# An antibody Fv against a Sporosarcina LuxR-type protein

We begin with an antibody Fv that sits against the helices of an HTH luxR-type domain-containing protein from an unclassified Sporosarcina. The heavy-chain loops make most of the contact, and the light chain joins in alongside. Every structure and binding outcome we discuss comes from a prediction model and has not been measured.

Here is the target: MTEKQIEELLKDYHWMVNSVRVMRENLQDVGGKLTAQYGIEAAMPKAQGGSSDPVYTEVVRRSKHFKTIEGYENKIKLIQEYIHIIQDTREKEVLHWILEGKGYSWIARHMGLSHTHIKRFFSSIAKKISKDVQDVQNVQKCI

And here is the starting design: VH: QVQLQESGPGLVKPSQTLSLTCTVSAYSSDKLYVYNWIRQHPGKGLEWIGYIDVLDFTSYNPSLKSRVTISRDTSKNQFSLKLSSVTAADTAVYYCARGHILYERWSWGQGTTLTVSS VL: DIQMTQSPSSLSASVGDRVTITCRASQNVRGVLAWYQQKPGKVPKPLIYSASNLYSGVPSRFSGSGSGTDFTLTISSLQPEDVATYFCHQHYSSLQTFGAGTKLELK

Binder residues carry HC or LC, for heavy or light chain, and unprefixed residues belong to the target. Numbering runs sequentially along each chain.

In CDR-H1, HC Leu32 rests against Tyr13, Ile83 and Leu99. In CDR-H2, HC Leu55 meets Val17 and Ile76, while HC Phe57 lies against Glu73 and Lys77. CDR-H3 reaches from Gln80 to His96, and the light chain touches His84, Lys92 and Asp132. We compare each variant with the best design so far, which we call the template.

## HC Lys31Leu

We start in CDR-H1, where HC Lys31 leans on Val17 and holds its positive charge near Arg21. Changing it to leucine improves predicted affinity for the target.

The leucine settles among Tyr13, His14, Val17 and Glu100 and makes a backbone hydrogen bond with Glu100, although LC Ser50 loses its hydrogen bond to Lys92. The gain probably reflects both broader packing and relief of charge repulsion. This variant becomes our template.

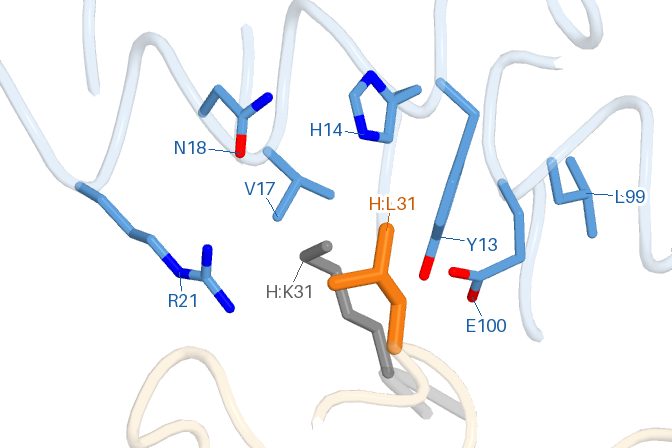
HC Lys31Leu, with the old side chain in gray, the new one in orange, and target residues including Tyr13, His14, Val17, Arg21 and Glu100 in blue. Throughout, dashed lines are the polar contacts of just the one model drawn; only those that persist from model to model count as bonds in the text.

## HC Gly99Leu

Now take HC Gly99, a CDR-H3 residue with no consistent contact with the target. With leucine here, the predicted affinity stays about where it was.

The leucine finds no lasting partner on the target either, so the added bulk appears to offer the interface nothing. We keep the glycine.

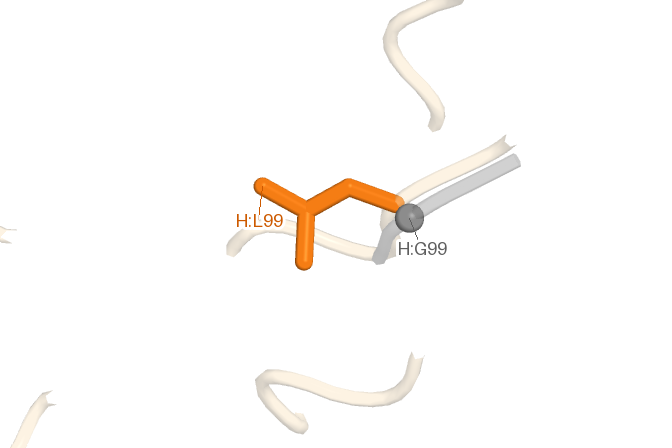
HC Gly99Leu, with no target residue near enough to be drawn.

## LC Val32Ser

Over in CDR-L1, LC Val32 sits against His84. If serine is introduced, binding is expected to stay about the same.

The serine hydrogen-bonds to His84. Elsewhere, LC Tyr92 gains a backbone hydrogen bond with that histidine, LC Ser50 regains its bond to Lys92, and HC Leu55 touches Arg21. Polar contact may simply be compensating for the valine's packing, and the template is unchanged.

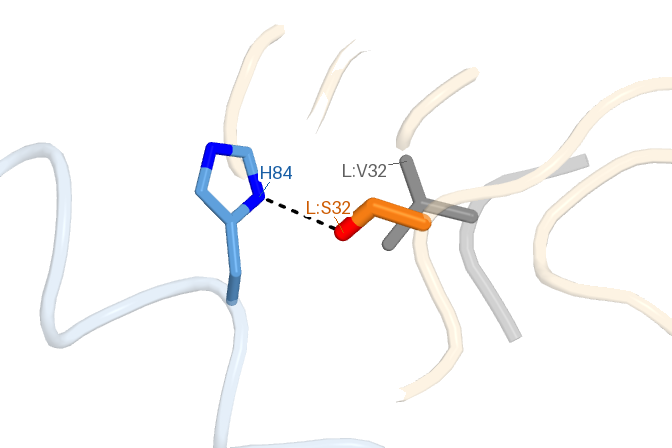
LC Val32Ser beside target His84.

## HC Ile101Asp

Back in CDR-H3, HC Ile101 lies against Gln80 and Ile83 and has a backbone hydrogen bond with His84. The aspartate variant is predicted to leave the Fv less able to bind.

Aspartate only grazes Ile83 and His84. A short, charged side chain is presumably a poor cover for the hydrocarbon surface of Ile83, so we keep the isoleucine.

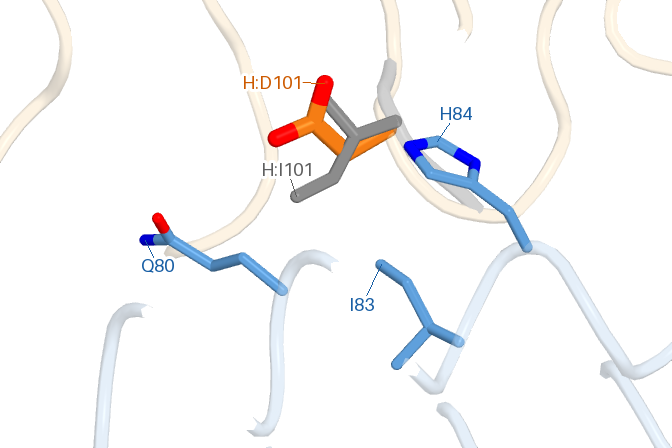
HC Ile101Asp with target Gln80, Ile83 and His84.

## HC Tyr103Ala

Along the same loop, HC Tyr103 spreads over Lys92, Glu93 and His96 and hydrogen-bonds to His96. With alanine in its place, the modelled complex seems more loosely bound.

Alanine makes no sustained contact, and neighboring HC Leu102 loses its backbone hydrogen bond with Lys92, though LC Ser50 picks up a bond to that lysine. The tyrosine may both cover the helix and steady its own loop. It stays.

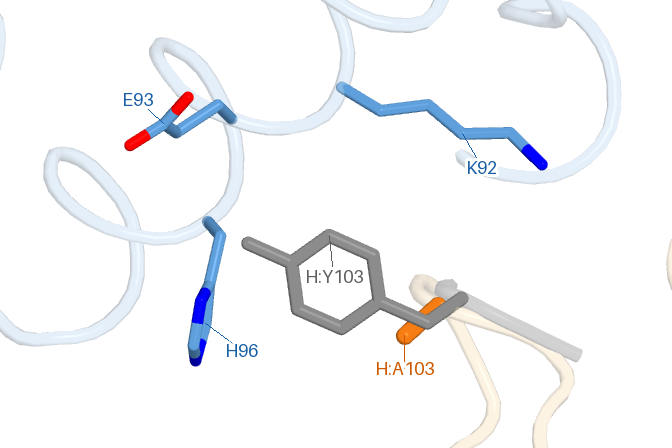
HC Tyr103Ala with target Lys92, Glu93 and His96.

## HC Leu32Thr

In the template, HC Leu32 of CDR-H1 nestles against Tyr13 and Leu99. With threonine, predicted binding comes out far weaker.

Threonine merely brushes His96, Leu99 and Glu100, and HC Leu31 loses its packing against Glu100. The shorter, more polar side chain, branched close to the backbone, probably fits this spot badly. We keep the leucine.

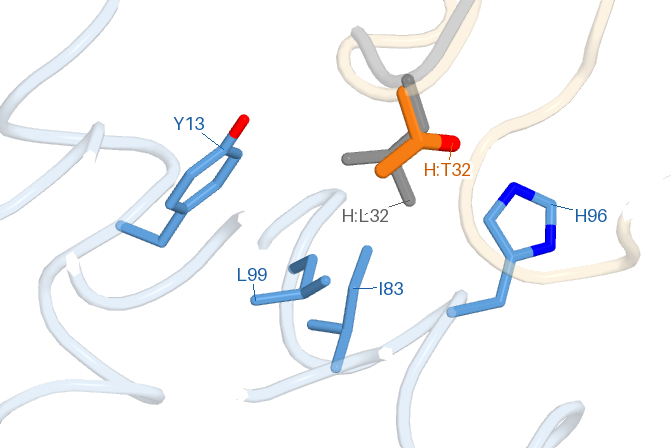
HC Leu32Thr with target Tyr13, Ile83, His96 and Leu99.

## HC Leu32Ile

What if that same leucine, against Tyr13 and Leu99, becomes its isomer? Isoleucine greatly weakens predicted affinity.

It still touches both partners, while HC Leu31 gains a backbone hydrogen bond with Tyr13 and again loses packing against Glu100. These contacts hardly explain so large a drop. But threonine and isoleucine both branch at the beta carbon, which suggests that shape matters here beyond hydrophobicity. Leucine remains.

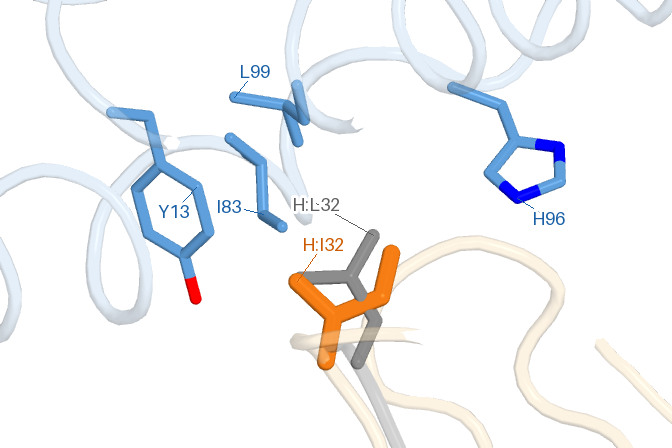
HC Leu32Ile with target Tyr13, Ile83, His96 and Leu99.

## HC Glu104Asn

HC Glu104, in CDR-H3, forms a salt bridge with Lys92. With asparagine there, the computed affinity falls.

Shorter and neutral, asparagine makes only glancing contact with His84 and Lys92. HC Leu31 also loses packing against Glu100, and gains elsewhere, including HC Leu32 against Ile83, do not compensate. The missing charge pair is the likeliest cause, and we retain the glutamate.

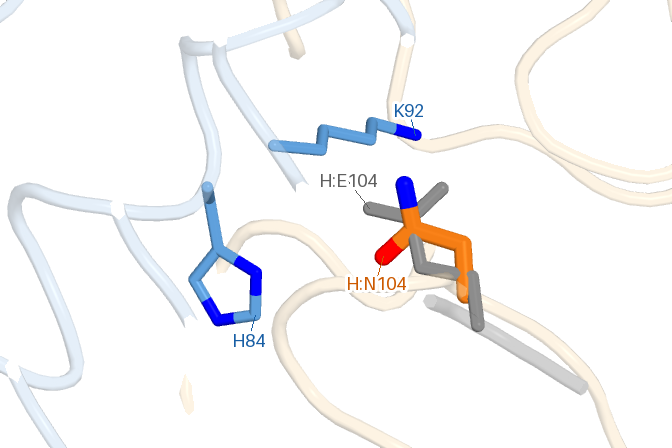
HC Glu104Asn with target His84 and Lys92.

## LC Arg30Tyr

In CDR-L1, LC Arg30 forms a salt bridge with Asp132 and lies along His84 and Ile85. If tyrosine replaces it, binding is predicted to stay about the same.

Tyrosine keeps only the His84 contact, and the bridge from HC Glu104 to Lys92 disappears too. The contacts do not explain why these losses are tolerated, and they caution us against attributing the previous result to that bridge alone. The template stands.

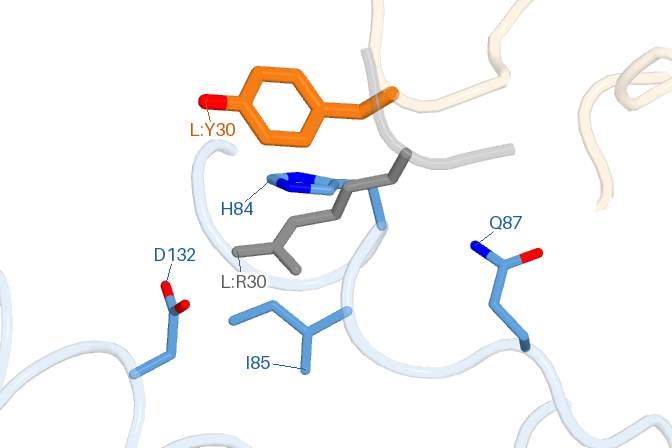
LC Arg30Tyr with target His84, Ile85, Gln87 and Asp132.

## HC Leu55Asp

We move to CDR-H2, where HC Leu55 contacts Val17 and Ile76 and has a backbone hydrogen bond with Arg24. The aspartate variant is predicted to be far less able to bind.

Aspartate still touches Val17 and gains a salt bridge with Arg21, but lets go of Ile76 and Arg24. Among other shifts, HC Tyr103 loses its hydrogen bond to His96 and HC Glu104 its bridge to Lys92. Placing a charge on this nonpolar patch probably costs more than the new pairing returns. We keep the leucine.

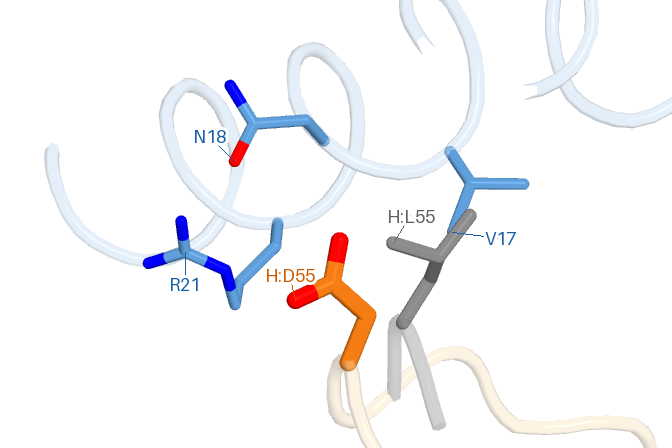
HC Leu55Asp, with the old binder laid onto the new pose, beside target Val17, Asn18 and Arg21.

## HC Leu102Trp

HC Leu102, in CDR-H3, sits among Ile83, Lys92, Leu95 and His96, with a backbone hydrogen bond to Lys92. With tryptophan, the modelled complex seems much more loosely bound.

The ring touches the same residues, but the hydrogen bond is gone. Farther away, HC Leu32 trades Tyr13 and Leu99 for His96, and HC Leu55 loses its bond with Arg24. Tryptophan is probably too bulky here and displaces the other loops. Leucine stays.

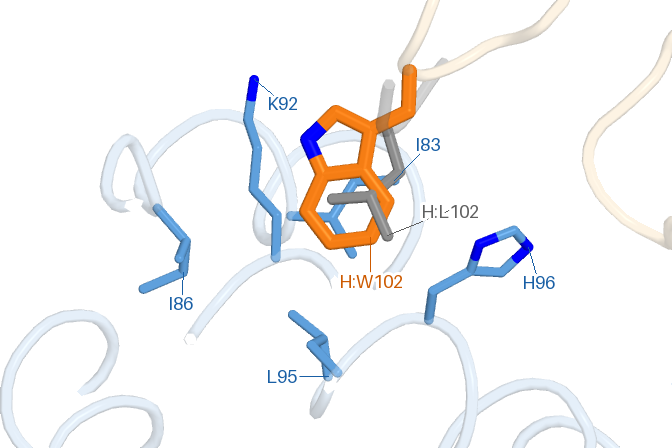
HC Leu102Trp with target Ile83, Ile86, Lys92, Leu95 and His96.

## HC Phe57Trp

HC Phe57, in CDR-H2, rests on Glu73 and Lys77. With tryptophan, predicted binding comes out stronger than for the template.

The larger ring keeps both partners and reaches Ile76. Nearby, HC Leu55 adds packing against Val20 and Arg21 while giving up its backbone hydrogen bond with Arg24. This site apparently has room for a broader aromatic surface. Our template is now HC Lys31Leu + HC Phe57Trp.

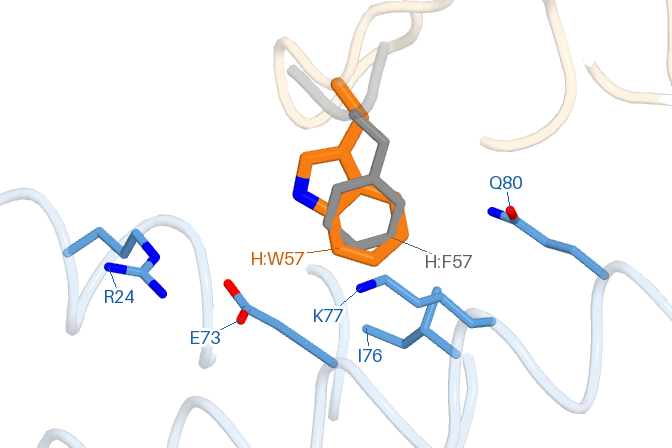
HC Phe57Trp with target Arg24, Glu73, Ile76, Lys77 and Gln80.

## HC Asp30Leu

In CDR-H1, HC Asp30 touches and hydrogen-bonds to His96, with its negative charge near Glu100. Changing it to leucine leaves predicted affinity essentially as is.

Leucine lies against Glu100 instead, HC His100 gains a hydrogen bond to His96, and HC Glu104 loses one to His84. Relief of repulsion may roughly balance the lost contacts. We do not carry this substitution forward.

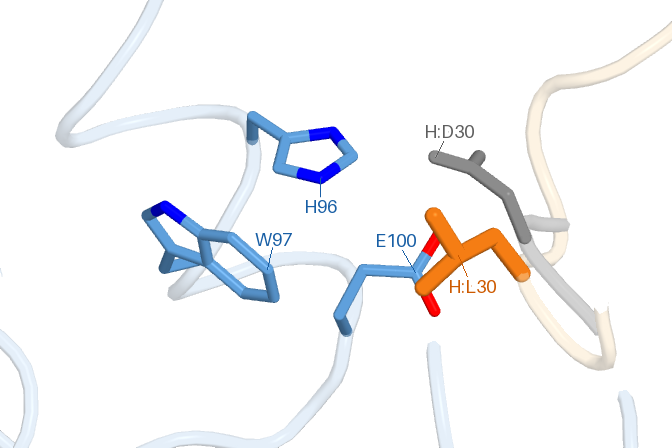
HC Asp30Leu with target His96, Trp97 and Glu100.

## LC Gly31Ala

LC Gly31, in CDR-L1, has no persistent contact with the target. The alanine variant is predicted to be about as able to bind as the template.

Alanine just skims Gln87, probably too lightly to matter, and the glycine stays.

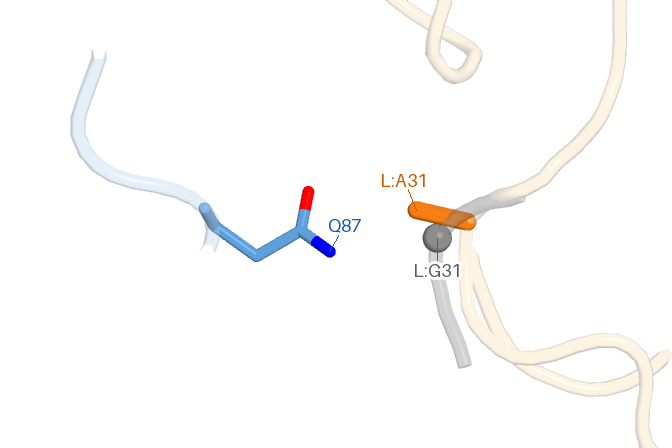
LC Gly31Ala beside target Gln87.

## HC Lys31Leu + HC Phe57Trp

The best design overall carries these two substitutions. It is predicted to bind better than the starting Fv, and its interface is modelled with confidence.

Here is its sequence: VH: QVQLQESGPGLVKPSQTLSLTCTVSAYSSDLLYVYNWIRQHPGKGLEWIGYIDVLDWTSYNPSLKSRVTISRDTSKNQFSLKLSSVTAADTAVYYCARGHILYERWSWGQGTTLTVSS VL: DIQMTQSPSSLSASVGDRVTITCRASQNVRGVLAWYQQKPGKVPKPLIYSASNLYSGVPSRFSGSGSGTDFTLTISSLQPEDVATYFCHQHYSSLQTFGAGTKLELK

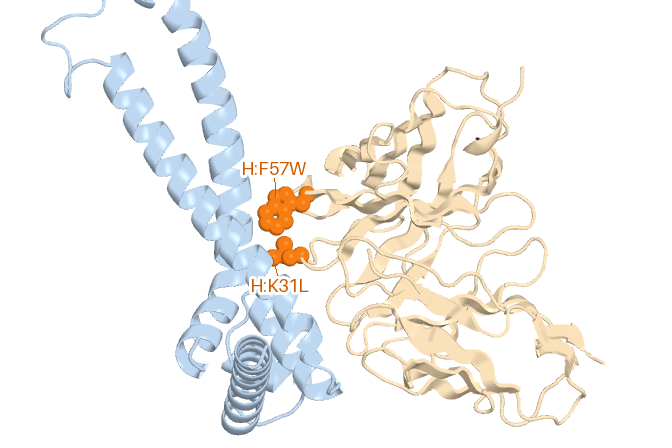
The whole final complex, with the target in pale blue, the binder in pale orange, and the side chains of HC Lys31Leu + HC Phe57Trp as orange spheres.

So what does this target want? The predictions favor well-fitted hydrophobic side chains across the heavy-chain loops. That means leucines at HC 31 and HC 32 around Tyr13, with leucine at HC 55 and tryptophan at HC 57 around Ile76. In CDR-H3, they favor HC Ile101 and HC Leu102 against Ile83, the aromatic HC Tyr103 against His96, and the acidic HC Glu104 near Lys92. The substitutions tried in the light chain, at HC 30 and at HC 99 make little predicted difference.

The predictions argue against lysine at HC 31, aspartate at HC 55 or HC 101, beta-branched residues at HC 32, and shortening HC 103 to alanine or HC 104 to asparagine. They also favor added bulk only where there seems to be room for it: tryptophan suits HC 57, while HC 102 does far better with leucine.